The target is a C_GCAxxG_C_C family protein from Leptolinea.

Target sequence: MNRVEKAIALHNSGFGCAQSVISVFCEELGVDPVIGQKMALGMGGGIGRSGEVCGALSGGVMVLGLKNGVSSMDGEANKTVKEKVYDLDQEFLKEFKERNGAIRCNDILGFDMNDPEARTVAKEKGIFSRVCNGCIQNSVEILEKMITR

Starting antibody Fv, numbered sequentially along each chain: VH: EVQLQESGPSLVKPSQTLSLTCSVTGDSRLLLGWSWIRKFPGNKLEYMGYISTSGSTFYHPSLKSRISITRDTSKNQHYLQLSSVTTEDTATYYCANRYLDYWGEGTLVTVSA VL: DIVLTQSPATLSVTPGDSVSLSCRASQSITKNLHWYQQKSHESPRLLIKYASQLESGIPSRFSGSGSGTDFTLSINSVETEDFGMYFCQQDIPPRYTFGGGTKLEIK

In silico complex, binder last:
């Protein structure tokens, strides 16, 4: 399975969007996937079902941080790394928004994720799986392009 | 149960603004957002855009400068406006929910001088 | 945009025949592929969602299969009410696209 298919399989088995994205990069980046999954869990549902930033986007931001972020006690070195990672985050965010049309779960989905009745209708229609699979696919594809540069 | 019905003019002159209304009856919670689609002569379907339950919109890039989708939740209606129409905008216009499992009956709009 | 290519453009059959309609995506859309029927002077009707899930109220002679880029709608023993246009549609957000359609007509 390629990285996209693996991330989607994780999501279909019950992992959140952010967990699914970060998990398929953890081994290459030298990170225990269990730790990555714990860190990313709360980013699901657009930050705990609030419908804010899409978990596939926030998971990708975490991947960029894992790839490029090294902090130290040297403040000048930290500033340099921070500027680099923020530039990558802005590039990723721009590309994600262009492909998915929005960055907030509620805007991508078209309804309030925290509304129990809407969630029930969406779950019965399989909407969470297919919407998140598209966002996960886009996130992983963008990240693969960015990390090979 | 939910039903969608388009209404508006069937004939619009070039350069005018096309305005359509979609009226929703029944359980609107099943819709999860609202879309407009059009079918050109020759059976080509084009997804025009949507409006979410929070009022956020997405428009097809080719239409972005000319399209507006709005809603009035108190009337259970949503609206399409397409400005500066040409004969190439002649199509049957459908309203639907965001996920395209509920469709209106469609209304033919002809753009002709 | 993700391009959906449907084939054949027209399929002429006798009632009772079994047929398969093809939809091919320009890139992987996993299972985010839906099938619609549109008869003359009617709106599109959802038949199959998520590549293979039959919509409620659709006859069991319709079935769907495929994943990734290659998808098939099958009609086992075509009935006279089945003639019309068939469209595939992908919904990798937010830019939904439709295939060009297959016309199923009586031979």
């Amino acid at each position: 399975m390629n990285r996209v298919e693996k991330a989607i399989a994780l999501h279909n088995s019950g992992f959140g969007c952010a967990q699914s994205v970060i998990s398929v990069f953890c081994e290459e980046l030298g990170v225990d996937p269990v730790i990555g999954q714990k860190m990313a869990l709360g980013m699901g549902g657009g930050i705990g079902r609030s419908g804010e930033v899409c978990g596939a986007l926030s998971g990708g931001v975490m991947v960029l941080g894992l790839k490029n972020g090294v902090s130290s006690m040297d403040g000048e070195a930290n500033k340099t790394v921070k500027e680099k990672v923020y530039d990558l985050d802005q590039e990723f965010l721009k590309e994600f928004k262009e492909r998915n049309g929005a960055i907030r779960c509620n805007d991508i989905l078209g309804f309030d994720m925290n509304d129990p009745e809407a969630r029930t209708v969406a779950k019965e229609k399989g909407i969470f799986s297919r919407v998140c699979n598209g966002c996960i696919q886009n996130s992983v594809e963008i990240l693969e392009k960015m990390i090979t540069r | 149960e939910v039903q969608l019905q388009e209404s508006g003019p069937s004939l619009v002159k070039p350069s005018q603004t096309l305005s359509l209304t979609c009226s929703v009856t029944g359980d609107s919670r099943l819709l999860l957002g609202w879309s407009w689609i059009r079918k050109f002569p020759g059976n080509k379907l084009e997804y025009m855009g949507y409006i979410s339950t929070s009022g956020s919109t997405f428009y097809h890039p080719s239409l972005k400068s000319r399209i507006s989708i709005t809603r009035d939740t108190s009337k259970n209606q949503h609206y399409l406006q397409l400005s500066s129409v040409t004969t190439e905008d002649t199509a049957t216009y459908y309203c639907a929910n965001r996920y395209l499992d509920y469709w209106g009956e469609g209304t033919l709009v002809t753009v002709s001088a | 945009d993700i391009v959906l290519t449907q084939s054949p453009a027209t399929l002429s059959v006798t009632p009772g025949d079994s047929v398969s309609l093809s939809c091919r995506a320009s890139q992987s859309i996993t299972k985010n592929l839906h099938w619609y029927q549109q008869k003359s002077h009617e709106s599109p009707r959802l038949l199959i969602k998520y590549a293979s899930q039959l919509e409620s109220g659709i006859p069991s002679r319709f079935s769907g299969s495929g994943s990734g880029t290659d998808f098939t709608l099958s009609i086992n023993s075509v009935e006279t009410e089945d003639f019309g246009m068939y469209f595939c549609q992908q919904d990798i957000p937010p830019r939904y696209t439709f295939g060009g359609g297959t016309k199923l007509e009586i031979k």

All structures and binding effects described here are computed, not measured.

## Variant 1: heavy D101N

Heavy D101N reduces predicted binding, so the starting design remains the reference, the best design so far. The CDR-H3 aspartate forms a salt bridge with target K125. Asparagine has a similar shape but no charge, which suggests that the charge matters, although the variant's pose is too uncertain to confirm this.

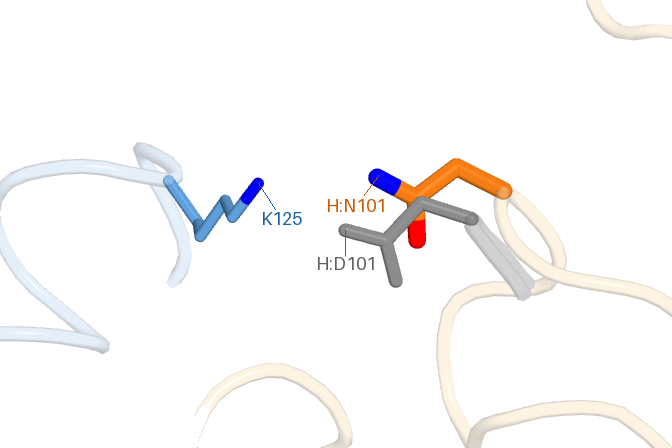
Heavy D101N beside target K125, with the old side chain gray, the new one orange and the target blue. These views use one predicted model apiece and draw its polar contacts as dashes; a bond that most other predictions lack is treated as absent in the text.

## Variant 2: light P94A

With light P94A, predicted binding is greatly improved, and this becomes the reference. The CDR-L3 proline rests against target N100 and G101, while alanine keeps only N100. Losing a contact does not explain the gain; removing the rigid ring may let the loop settle more comfortably.

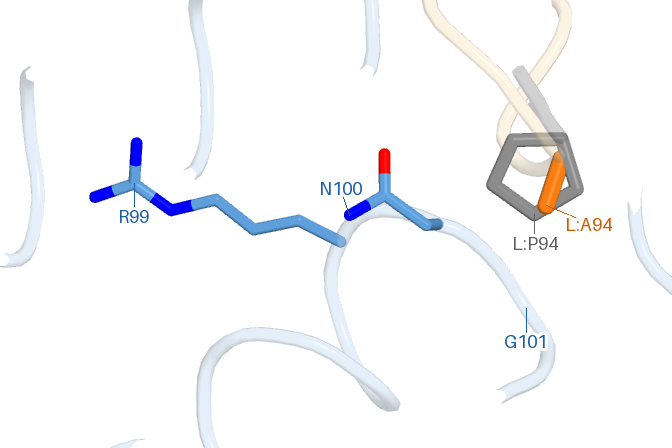
Light P94A with target R99, N100 and G101.

## Variant 3: heavy Y99T

Predicted binding is greatly reduced by heavy Y99T. The CDR-H3 tyrosine hydrogen-bonds to the target L109 backbone and lies against target I127 and V131. Threonine keeps I127 and contacts target R130, partly through a backbone hydrogen bond, but seems too short to reach L109 or V131. Heavy L32 also loses target A118.

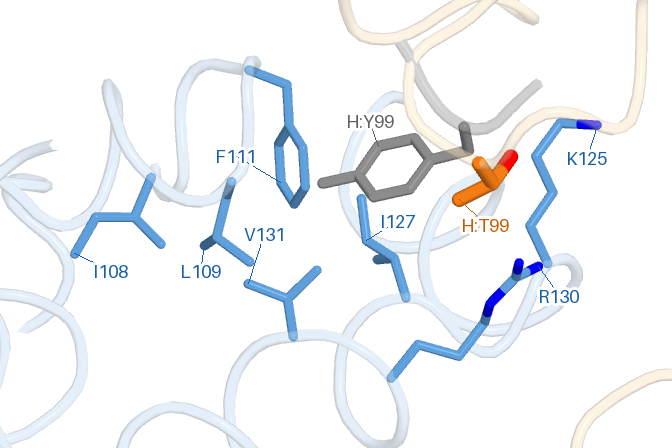
Heavy Y99T among target L109, I127, R130 and V131.

## Variant 4: heavy Y99E

Heavy Y99E greatly reduces predicted binding. The complex cannot be modelled reliably, so the glutamate's contacts are unknown. A likely cost is putting a charge where the aromatic ring meets the nonpolar target residues I127 and V131.

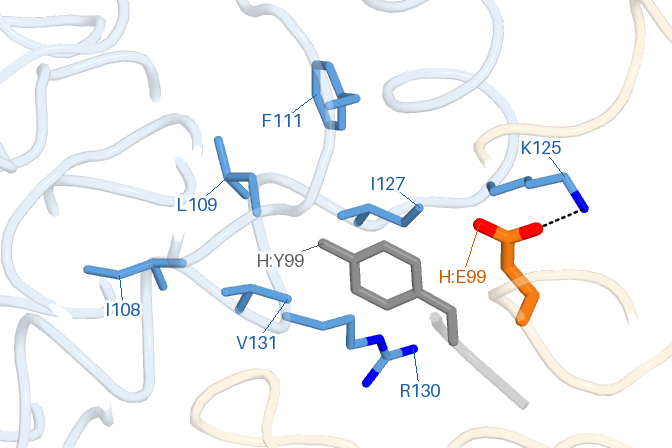
Heavy Y99E with target L109, I127 and V131.

## Variant 5: light A94G

With light A94G, predicted binding is reduced, and alanine stays. Alanine sits against target N100, whereas glycine only grazes N100 and G101. Taken with the proline result, this suggests that the position suits a small side chain, without proline's constraint or glycine's flexibility.

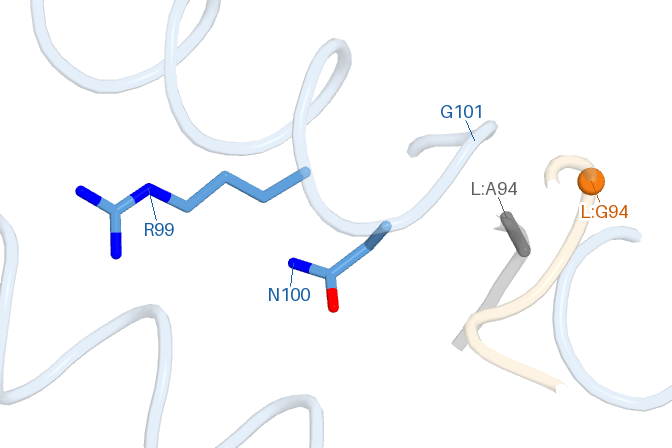
Light A94G near target R99, N100 and G101.

## Variant 6: heavy L32M

Heavy L32M leaves predicted binding about unchanged, and the reference keeps leucine. Both side chains reach from CDR-H1 to the hydrophobic patch of target F111, A118, V121 and A122, and methionine extends to I127. Other contacts shift: heavy S54 gains a hydrogen bond to target D107 as heavy Y50 loses one, and light P93 gains a backbone bond to target N138. Gains and losses may roughly cancel.

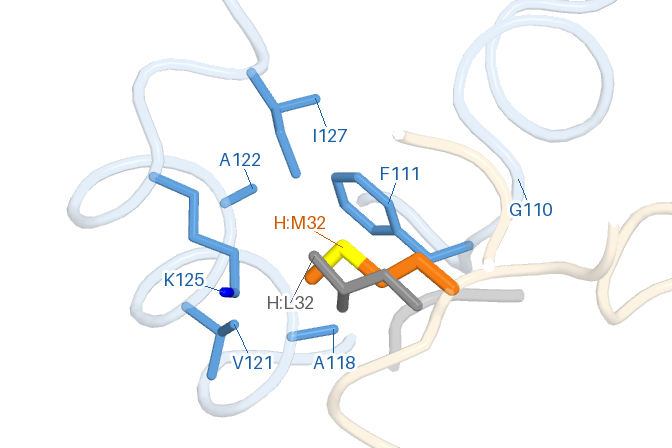
Heavy L32M with target F111, A118, V121, A122 and I127.

## Variant 7: heavy Y50F+S56D+F58L, light A94D

Combining heavy Y50F+S56D+F58L with light A94D greatly reduces predicted binding. In the reference, heavy Y50 and S56 hydrogen-bond to target D107, heavy F58 meets target G101, and light A94 meets target N100. Y50F removes a bonding hydroxyl, and S56D may repel D107. With no dependable pose and several mutations at once, the cause stays open.

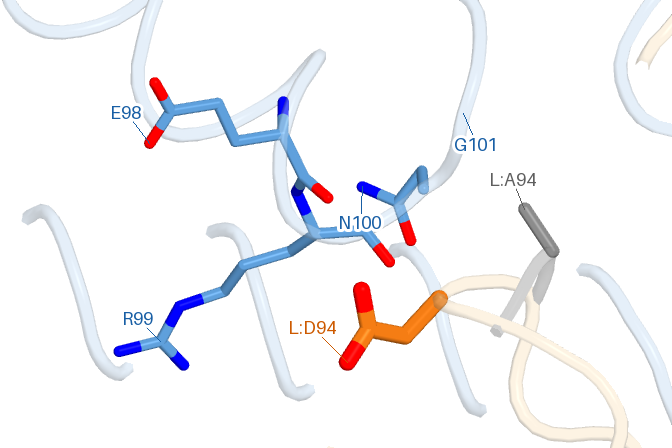
Light A94D with target E98, R99, N100 and G101.

## Variant 8: heavy Y99L

Predicted binding is reduced with heavy Y99L. Leucine contacts target K125, I127 and R130, but lacks tyrosine's hydrogen bond to target L109 and its contact with V131. It costs less than threonine or glutamate, suggesting that hydrophobic bulk does part of tyrosine's job.

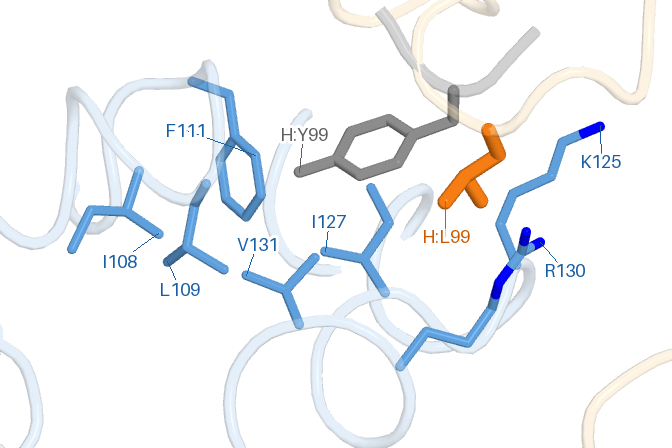
Heavy Y99L among target L109, K125, I127, R130 and V131.

## Variant 9: heavy L32I

Heavy L32I greatly reduces predicted binding. Leucine covers the patch around target F111 and V121, while the isoleucine variant has no trustworthy placement. Since methionine is tolerated, the trouble may be isoleucine's branching next to the backbone.

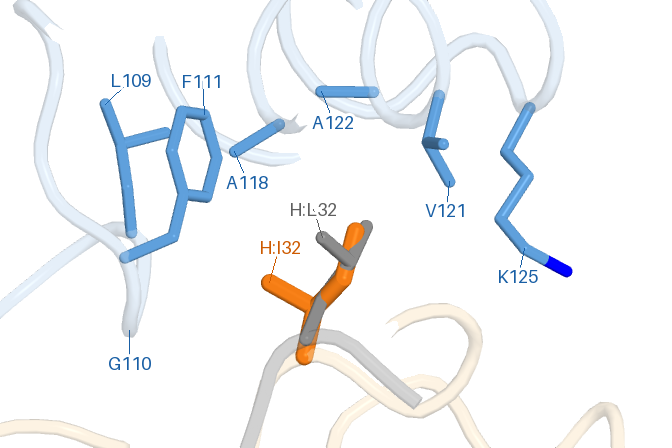
Heavy L32I beside target F111, A118, V121 and A122.

## Variant 10: heavy S52T+T53A+F58Y, light I29V

For heavy S52T+T53A+F58Y with light I29V, predicted binding is greatly reduced. The original CDR-H2 residues engage target loops: heavy S52 touches G110, heavy T53 hydrogen-bonds to G110 and touches F111, and heavy F58 meets G101. Light I29 only brushes target Q137. The close fit against these glycines may be disturbed, but the new pose is uncertain and no mutation can be singled out.

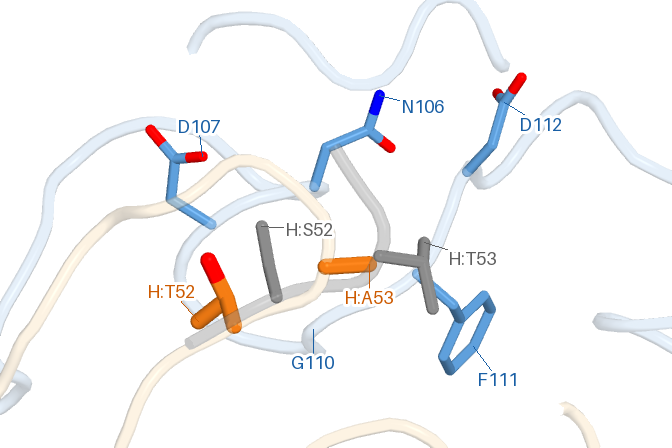
Heavy S52T+T53A with target D107, G110 and F111.

## Variant 11: light S28Q

Light S28Q reduces predicted binding. Serine and glutamine both hydrogen-bond to target Q137 through the CDR-L1 backbone. The longer side chain adds no interaction, and the contacts do not explain the loss.

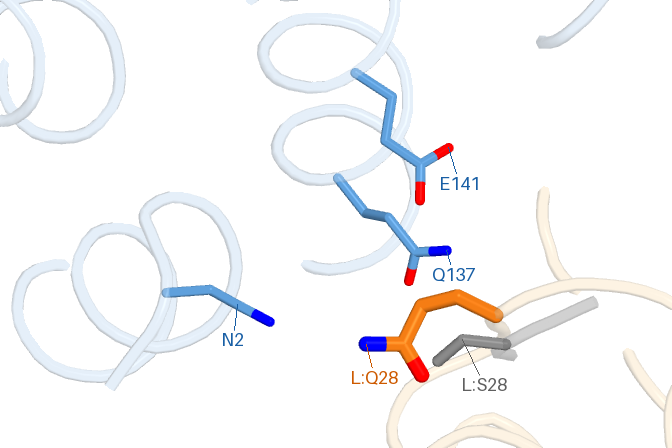
Light S28Q near target N2, Q137 and E141.

## Variant 12: light P93I

Predicted binding is greatly improved by light P93I, which joins the reference. The CDR-L3 proline scarcely reaches target R99 and N138. Isoleucine packs against R99, and neighbouring light I92 gains contact with target G134. A larger nonpolar side chain and a freer backbone plausibly seat the loop more closely against the target's helices.

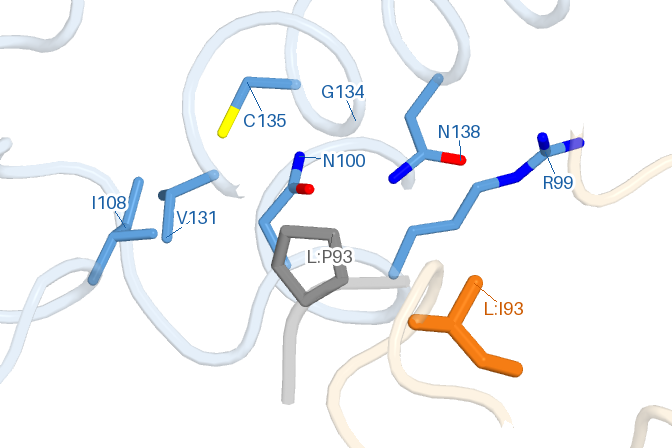
Light P93I with target R99, G134 and N138.

## Variant 13: heavy L32F, light Q53T+I92V+Y96A

Heavy L32F with light Q53T+I92V+Y96A improves predicted binding, and all four mutations enter the reference. Phenylalanine keeps leucine's hydrophobic contacts and adds target I127. Light V92 retains the backbone hydrogen bond to target N138 but gives up packing against G134 and Q137. Light positions 53 and 96 have no lasting target contact before or after.

Nearby, heavy L30 gains target E117 and A118, and heavy S54 replaces heavy Y50 in bonding to target D107. Fuller coverage of the hydrophobic patch may help, but methionine also reaches I127 without a benefit, and no mutation here is tested alone.

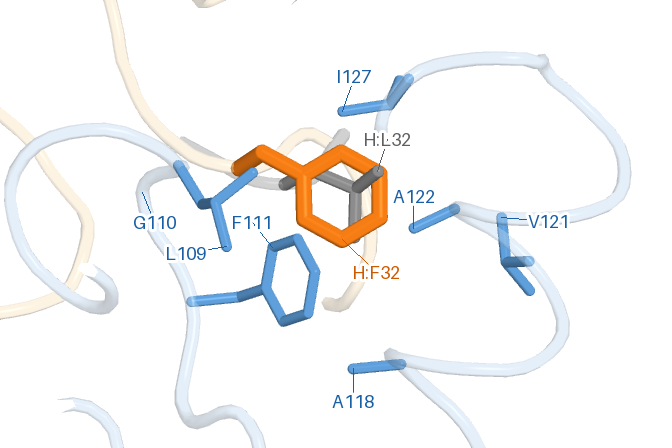
Heavy L32F among target F111, A118, V121, A122 and I127.

## Variant 14: light T30Y+H34D+Q89Y+D91Q

With light T30Y+H34D+Q89Y+D91Q, predicted binding is reduced. The salt bridge to target R130 moves from light D91 to light D34, replacing the histidine's hydrogen bond and packing, while light Q91 and Y89 make no stable contact. Light Y30 keeps target I8 but loses threonine's hydrogen bond to target Q137. The relocated bridge may not repay these losses, though the effects cannot be separated.

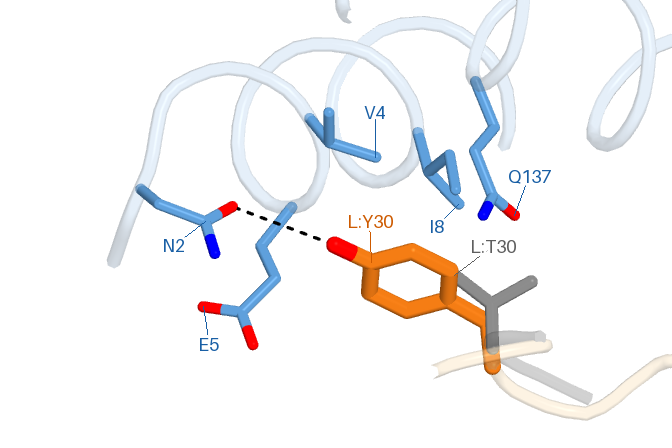
Light T30Y with target V4, I8 and Q137.

## Variant 15: heavy R29K+Y50V+S54T+R98L

Predicted binding is essentially unchanged by heavy R29K+Y50V+S54T+R98L, so the reference stands. Heavy K29 preserves the salt bridge to target E117. Heavy T54 keeps the bond to target D107 and adds packing against N106, G110 and F111. Heavy L98 loses arginine's hydrogen bond to the target I108 backbone, and heavy V50 drops already marginal contacts. These changes may offset one another.

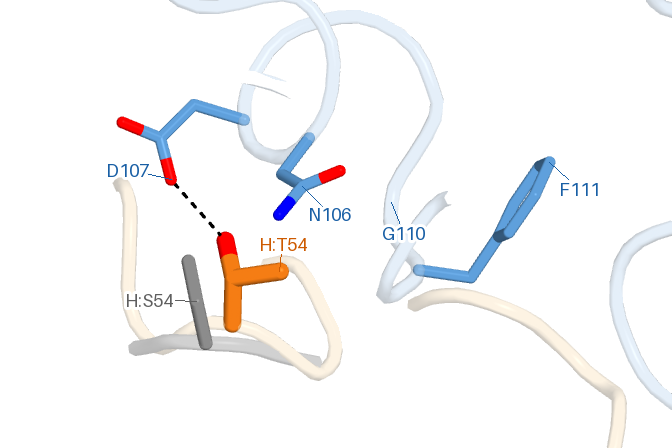
Heavy S54T beside target N106, D107, G110 and F111.

## Final design

The best design is variant 13, with predicted binding greatly improved over the start and a confidently modelled interface. It carries heavy L32F and light Q53T+I92V+P93I+P94A+Y96A.

Final sequence: VH: EVQLQESGPSLVKPSQTLSLTCSVTGDSRLLFGWSWIRKFPGNKLEYMGYISTSGSTFYHPSLKSRISITRDTSKNQHYLQLSSVTTEDTATYYCANRYLDYWGEGTLVTVSA VL: DIVLTQSPATLSVTPGDSVSLSCRASQSITKNLHWYQQKSHESPRLLIKYASTLESGIPSRFSGSGSGTDFTLSINSVETEDFGMYFCQQDVIARATFGGGTKLEIK

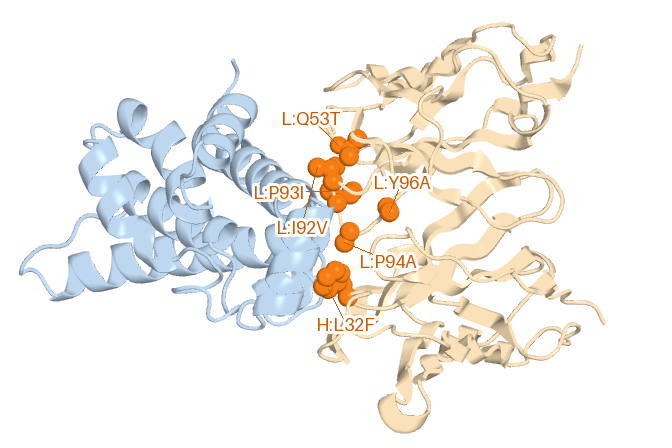
The final complex, with the target pale blue, the binder pale orange and side chains that differ from the start as orange spheres.

## What the target wants

The predictions favor replacing both CDR-L3 prolines, with isoleucine at light 93 against target R99 and alanine, rather than glycine, at light 94 against target N100. They favor tyrosine at heavy 99, where it spans the target L109 backbone and nonpolar I127 and V131. At heavy 32, the patch around target F111 accepts leucine, methionine or, alongside other mutations, phenylalanine.

The favored models also pair heavy D101 with target K125, a positive residue at heavy 29 with target E117, and light H34 and D91 with target R130, while small CDR-H2 hydroxyl residues meet target D107 and G110. Of these, only heavy D101 is tested alone. The predictions argue against neutralizing that aspartate, putting isoleucine at heavy 32 or glutamine at light 28, and making heavy 99 smaller or acidic.